Q: The target is a hemerythrin family protein from Bacteroidia: MIVKWTEELTVKNEKLDAEHQKWIQILNNFYEGLRDNKPKESLLELIQEMYDYTKYHFASEEEYMKSVNYPRLAEHQEKHRYFEGRIKEFYDRINDGKLVVSLEVTNFLKTWLINHIKGEDQQYSAHKG

The starting design is a minibinder: MSPEEVRRKFAEVRPRAYAAFDAGDYKRMFRIQDRQLAENDDAALRALIFDLVEELMDRQAQQ

Co-folded model of the target and the binder:
Amino acid sequence: MIVKWTEELTVKNEKLDAEHQKWIQILNNFYEGLRDNKPKESLLELIQEMYDYTKYHFASEEEYMKSVNYPRLAEHQEKHRYFEGRIKEFYDRINDGKLVVSLEVTNFLKTWLINHIKGEDQQYSAHKG
Amino acid sequence: MSPEEVRRKFAEVRPRAYAAFDAGDYKRMFRIQDRQLAENDDAALRALIFDLVEELMDRQAQQ
């Protein structure tokens, strides 16, 4: 396990916090698959799961931000599309044999996810709707 | 590899990874370990390298 849920990650929204926790679980499952030397096909399934859940979760966040008239929604959405694109790129390149699943890839996913929750997500959490 | 060979190889990796960590060069830190995983198909060495990854991530979180 490379990421633990802690109270500092809350966005003070029960549904979105539960989604963040599941997102972290999917990332930890991917890391454990890499640690356990799972075959490429198994790791690609985990990356696909992460991609699908990321899109689902970002849609939930964007619905919430709309519901509270968050003024920086468009900027937040740009960061969401960036990360979705990066996950898709990793999947495609690994599937095509152009990229190996690695600790550097894993660290990118971890670092982006945690920094996004602790940074951008705290901004919409602090916004009075 | 024999247990002795695994220990010798890991003794080479660990100080290099720590040097990169201490310098704040986390890309190099992971690249050192990724390279060893790519060059060596040994389960015992792999386990030691992943233990080191988790140790360094824990130390980073304490900062």
């Amino acid at each position: 396990m490379i990421v633990k849920w802690t109270e500092e990650l809350t966005v003070k929204n029960e549904k979105l916090d539960a989604e963040h926790q599941k997102w972290i679980q999917i990332l930890n499952n991917f890391y454990e698959g890499l640690r356990d030397n799972k075959p490429k096909e198994s790791l690609l399934e985990l990356i696909q799961e992460m991609y699908d859940y990321t899109k689902y979760h970002f849609a939930s966040e964007e619905e919430y931000m709309k519901s509270v008239n968050y003024p920086r929604l468009a900027e937040h959405q740009e960061k969401h599309r960036y990360f979705e694109g990066r996950i898709k790129e990793f999947y495609d390149r690994i599937n095509d044999g152009k990229l190996v699943v690695s600790l550097e890839v894993t660290n990118f996913l971890k670092t982006w996810l945690i920094n996004h929750i602790k940074g951008e997500d705290q901004q919409y959490s602090a916004h009075k709707g | 590899m024999s247990p002795e060979e695994v220990r010798r190889k890991f003794a080479e990796v660990r100080p290099r990874a720590y040097a990169a960590f201490d310098a704040g060069d986390y890309k190099r830190m992971f690249r050192i370990q990724d390279r060893q995983l790519a060059e060596n198909d040994d389960a015992a060495l792999r386990a030691l390298i992943f233990d080191l990854v988790e140790e360094l991530m824990d130390r980073q979180a304490q900062q």

How does it sit?

A: Structures and outcomes here are all computed, judged at the predicted interface rather than measured. The binder uses its second and third helices. From the second, F30 lies against target L103 and N107, while D34 hydrogen-bonds to the backbone of target L103 and E104. From the third, F50 nestles among target Y31, L34, R35 and L103, D51 and E54 form salt bridges with target R35, and R46 hydrogen-bonds to the backbone of target L34.

Q: What happens if the binder takes F30→E, R46→Q, F50→I and E54→D?

A: The candidate scores far below the start and has no reliable pose. Losing the aromatic rings against target L103 may matter, as may shortening the side chains reaching target L34 and R35, but no mutation is isolated.

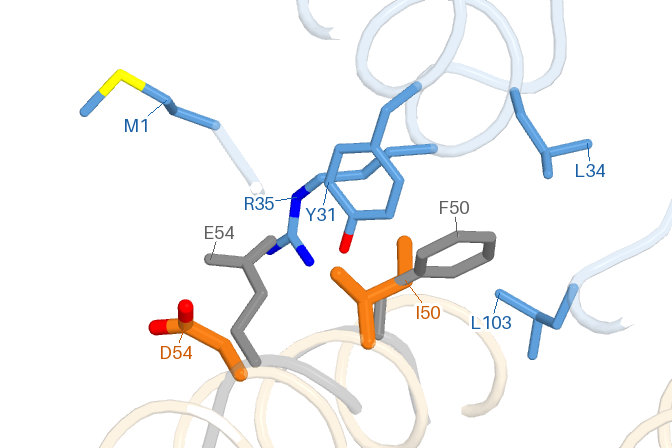
F50→I and E54→D, overlaid on the earlier pose near target Y31, L34, R35 and L103, with old side chains gray, new ones orange and target residues blue. Each close-up shows one of several predicted models, with close polar atoms joined by dashes; the description keeps to bonds found in a majority of the models.

Q: And F50→Q with V53→L?

A: These are expected to hurt badly, and the placement becomes uncertain. Both original residues touch target L103, and polar glutamine probably suits that greasy patch less than phenylalanine does.

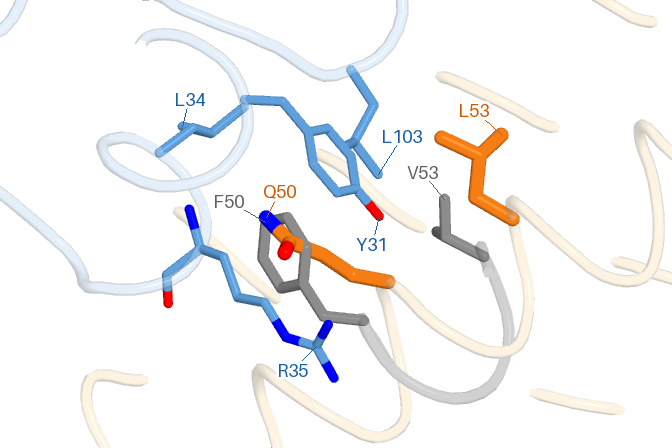
F50→Q and V53→L beside target Y31, L34, R35 and L103.

Q: How about K27→N, R46→N and F50→D?

A: This scores far below the start, with no dependable pose. K27 only grazes target E104, so likelier causes are a charge in F50's hydrophobic site and an asparagine too short for R46's backbone bond.

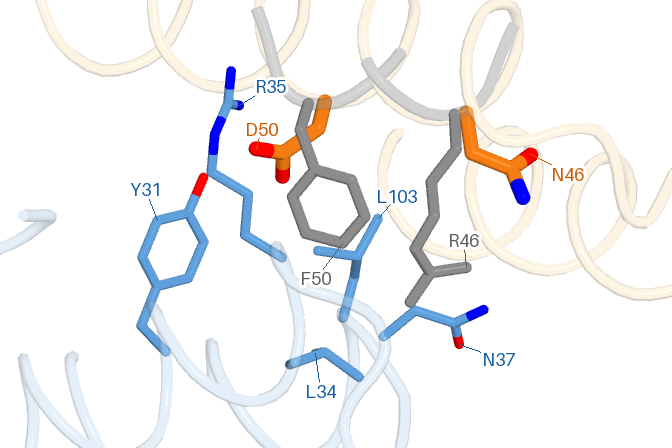
F50→D and R46→N, overlaid on the earlier pose near target Y31, L34, R35 and N37.

Q: What do P3→E and V53→W do?

A: They are expected to help, and this candidate becomes the running best. Valine touches only target L103, whereas tryptophan spreads across target I2, Y31, L103, T106 and N107. Binder Q33 gains contact with target L103, though F30 loses it and M57 leaves target I2. Position 3 stays off the interface, so the broad ring is the likelier cause.

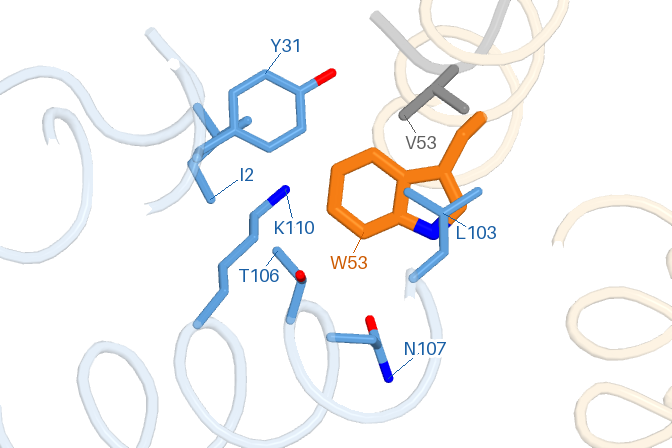
V53→W among target I2, Y31, L103, T106 and N107.

Q: Building on that, what about D34→M, R46→H and F50→D?

A: The result falls far below the running best, without a trustworthy pose. Methionine cannot replicate D34's hydrogen bonds to the target backbone, and aspartate again puts charge where F50 meets hydrophobic side chains.

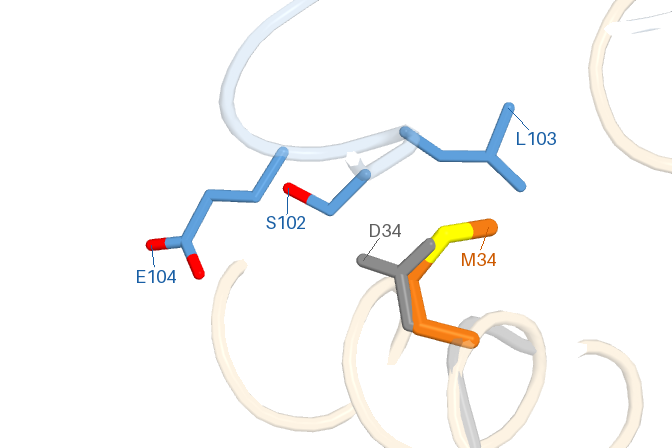
D34→M, overlaid on the earlier pose near target S102, L103 and E104.

Q: And F30→L, D34→E, A47→R and E54→P?

A: Together they are expected to hurt greatly. The pose is unresolved, but proline could distort the third helix while removing E54's links to target Y31 and R35. The new arginine may also repel target R35.

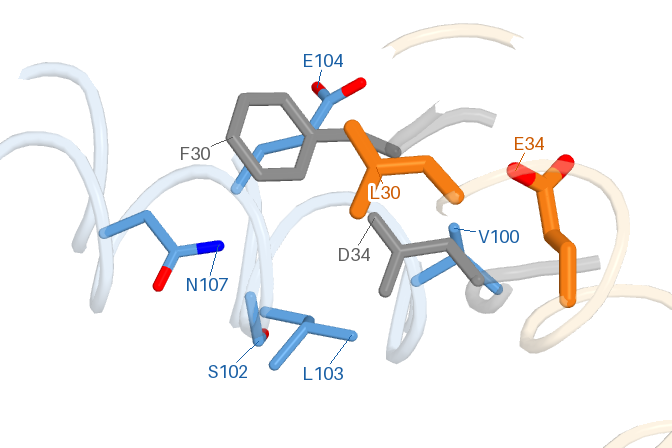
D34→E and F30→L near target S102, L103, E104 and N107.

Q: What of D34→N, A47→R, D51→P and E54→K?

A: This candidate scores far below the running best and cannot be placed reliably. The acids pairing with target R35 disappear and positive charges arrive nearby, plausibly turning attraction into repulsion.

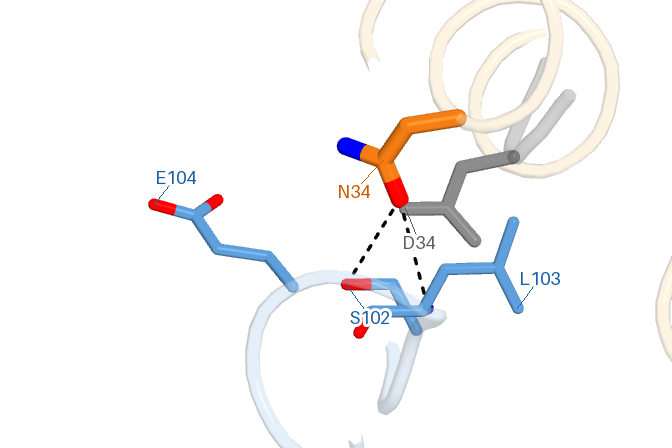
D34→N beside target S102, L103 and E104.

Q: How do L37→T, F50→Y and E54→K fare?

A: They score far below the running best, with uncertain docking. Threonine offers target L103 less hydrophobic surface than leucine, and lysine reverses the charge facing target R35. Tyrosine's share cannot be separated.

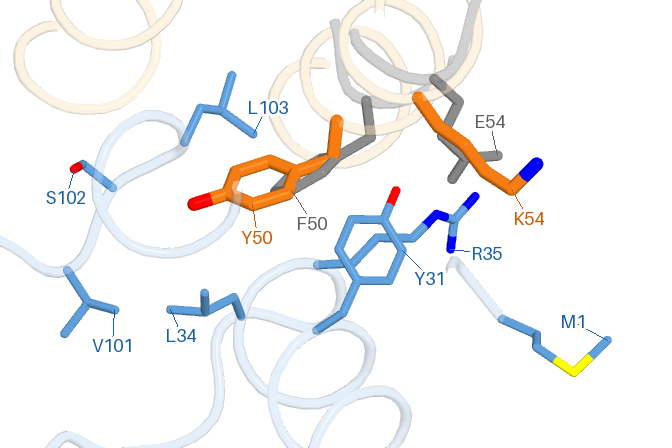
F50→Y and E54→K near target Y31, L34, R35 and L103.

Q: What about Q33→K, R46→I and E54→G?

A: The set is expected to hurt severely, and no clear pose emerges. Isoleucine cannot make R46's hydrogen bond to target L34, and glycine has no side chain to engage target Y31 or R35.

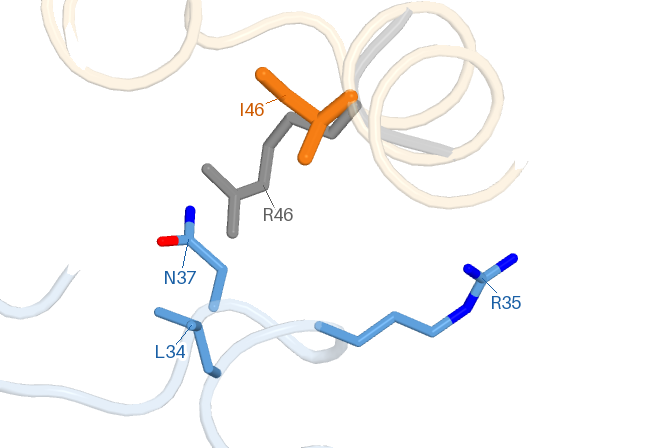
R46→I, overlaid on the earlier pose near target L34, R35 and N37.

Q: And A11→E, R16→E, D34→E and W53→V?

A: This lands far below the running best. E34 touches target L103 but lacks aspartate's backbone bonds, and V53 has no steady contact. A new salt bridge from binder D58 to target K110 apparently fails to compensate. Positions 11 and 16 remain away from the target.

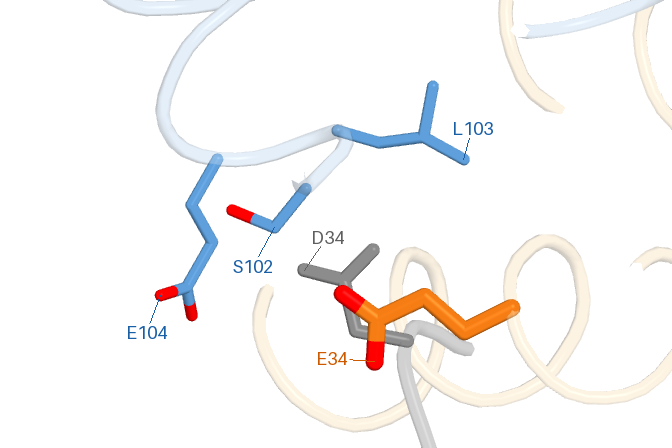
D34→E beside target S102, L103 and E104.

Q: What comes of L37→A, R46→E and E54→A?

A: They are expected to hurt heavily, leaving the pose in doubt. The alanines strip away side chains meeting target L103, Y31 and R35, and glutamate cannot donate R46's hydrogen bond.

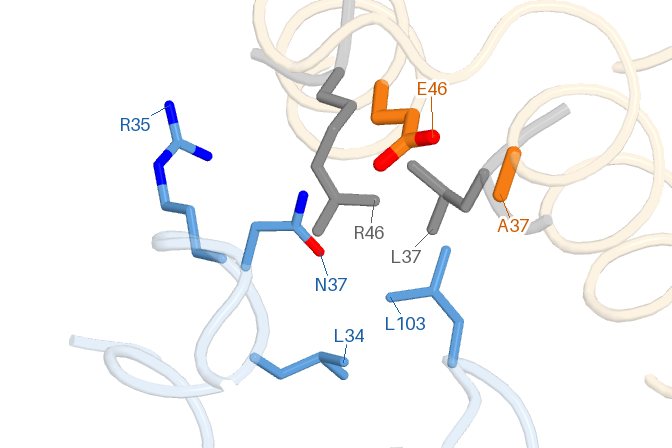
R46→E and L37→A, overlaid on the earlier pose near target L34, R35, N37 and L103.

Q: How about D34→T, F50→Y and M57→Q?

A: The candidate scores far below the running best. Tyrosine keeps phenylalanine's contacts, and position 57 remains marginal. Threonine loses the hydrogen bonds to the backbone of target L103 and E104, which seems the likeliest cost.

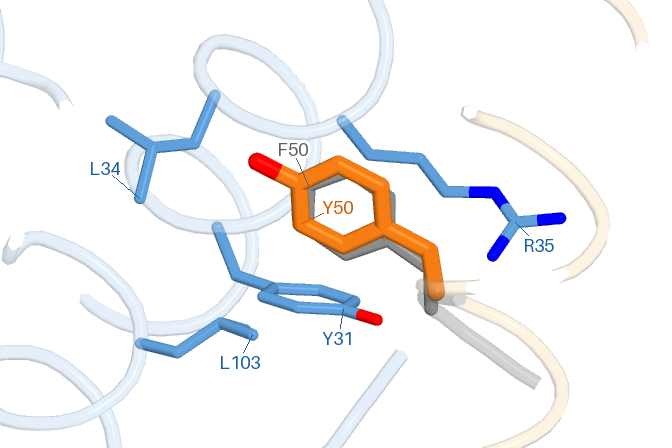
F50→Y among target Y31, L34, R35 and L103.

Q: And P15→A, Q33→M, D34→E and W53→V?

A: This scores about level with the running best, which stays. Here E34 preserves the backbone bonds, V53 touches target L103, and binder Q60 hydrogen-bonds to target N107. D34→E and W53→V also appear in the earlier candidate with A11→E, so keeping those bonds may matter more than which acid makes them.

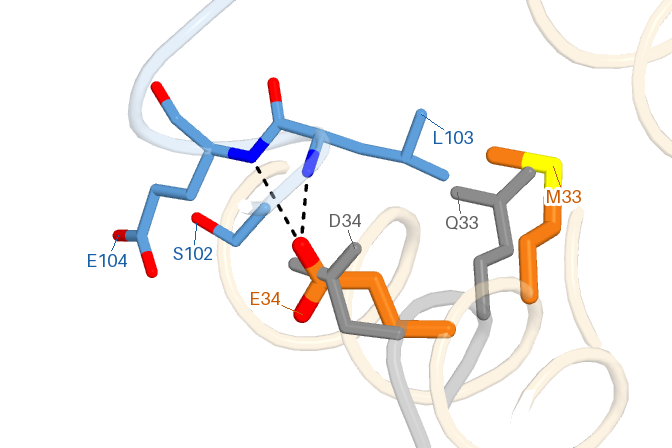
D34→E and Q33→M near target S102, L103 and E104.

Q: What do K9→L, W53→V, Q60→M and A61→D do?

A: They are expected to help, and all carry forward in the new running best. Valine gives up tryptophan's wide footprint, but binder F30 regains target L103 and D61 forms a salt bridge with target K110. M60 only skims target N107, and L9 stays clear. The added charge pair is a plausible contributor, though it is not isolated.

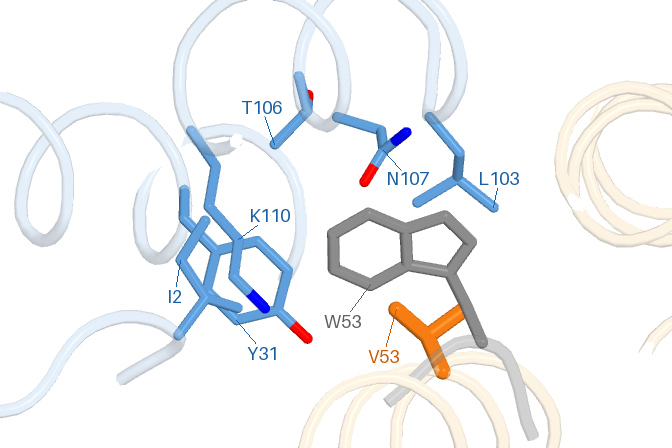
W53→V near target I2, Y31, L103, T106 and N107.

Q: From there, what about L37→I, F50→I and E54→Q?

A: This scores far below the running best and lacks a credible pose. Isoleucine may fill F50's site poorly despite being hydrophobic, and neutral glutamine cannot form E54's salt bridge with target R35.

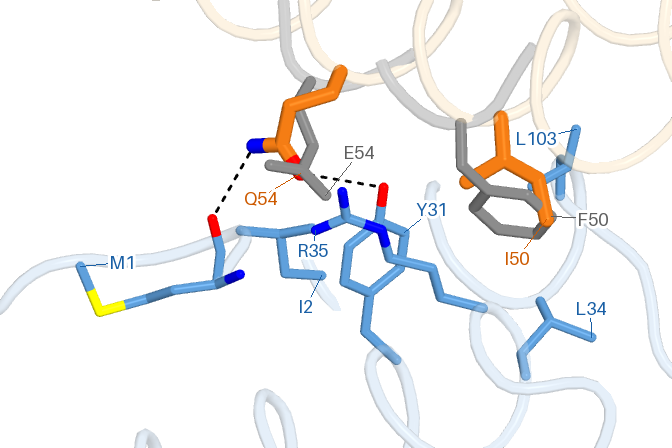
F50→I and E54→Q near target Y31, L34, R35 and L103.

Q: And K27→R with A47→P?

A: They are expected to make little difference and are not kept. Arginine turns a faint contact with target E104 into a salt bridge, while position 47 still only brushes target R35. Helix strain from proline might offset a gain, but the contacts do not show that.

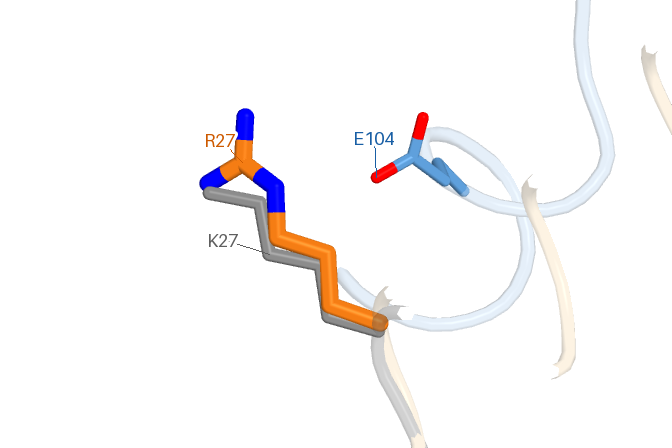
K27→R beside target E104.

Q: What of L37→Y, D41→E and V53→E?

A: These are expected to hurt sharply, with no reliable placement. Position 41 starts in a loop away from the target, so charge and extra bulk beside target L103 are the stronger suspects.

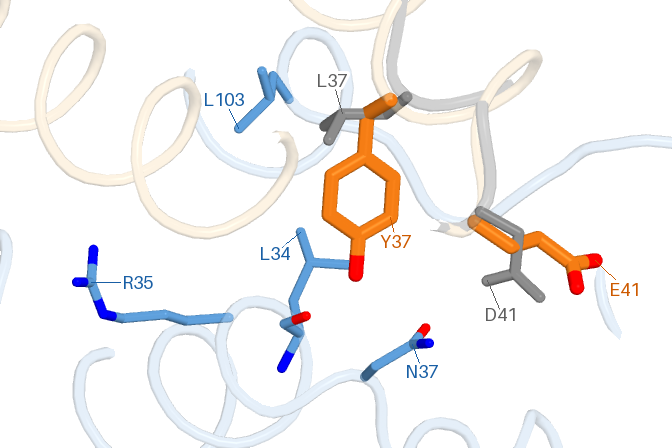
L37→Y and D41→E, overlaid on the earlier pose near target L34, R35, N37 and L103.

Q: How do R16→K, K27→R and Q33→L fare?

A: This candidate scores above the running best and replaces it. The contacts do not explain why: K16 stays off the target, and R27 and L33 only graze target E104 and L103, as their predecessors do.

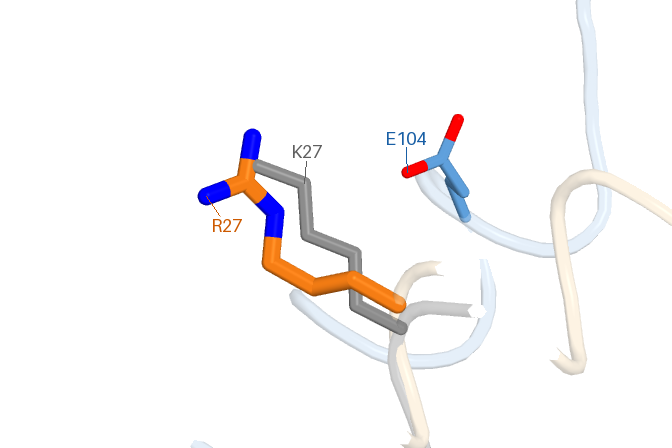
K27→R near target E104.

Q: And R31→E, D34→T and M60→I?

A: They score far below the running best. Reversing the charge at binder position 31 removes its salt bridge with target E104. Threonine keeps the backbone bond to target L103 but loses the one to E104, and I60 leaves target N107. The weakened hold on E104 probably matters most.

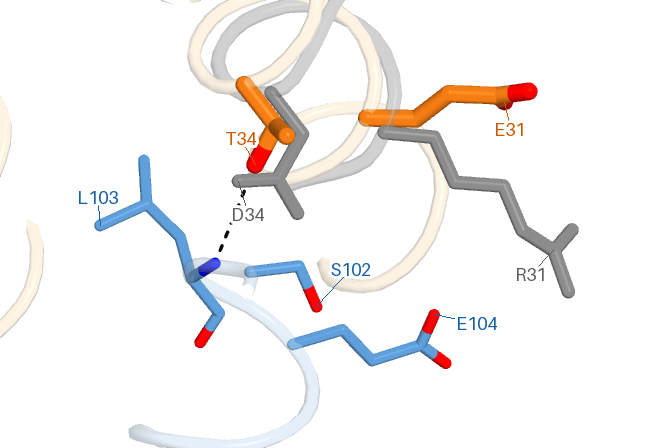
D34→T and R31→E near target S102, L103 and E104.

Q: Which design is best overall?

A: The one carrying P3→E, K9→L, R16→K, K27→R, Q33→L, Q60→M and A61→D, with valine restored at 53. It scores far above the start and has a confidently predicted interface: MSEEEVRRLFAEVRPKAYAAFDAGDYRRMFRILDRQLAENDDAALRALIFDLVEELMDRMDQQ

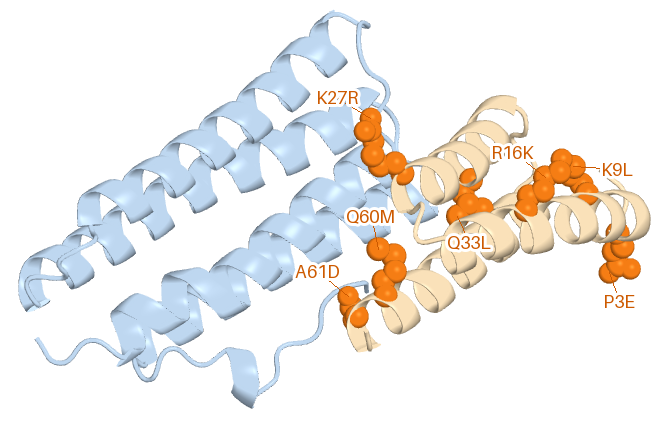
The whole final complex, target pale blue and binder pale orange, with side chains that differ from the start as orange spheres.

Q: What does this target want from a binder?

A: The predictions favor hydrophobic cover for target L103 from binder F30, L37, F50 and V53, with F50 also meeting target Y31 and L34. Tryptophan can serve at 53 too. Around that core they favor D34 and R46 hydrogen-bonding to the target backbone, acids at 51 and 54 for target R35, arginine at 31 for target E104, and an acid at 61 for target K110.

They disfavor polar or charged replacements at 50, charge at 53, positive residues facing target R35, and losing the backbone bonds at 34. Every candidate that changes R46, F50 or E54 scores far lower, though always alongside other mutations, so each position's individual weight remains an inference.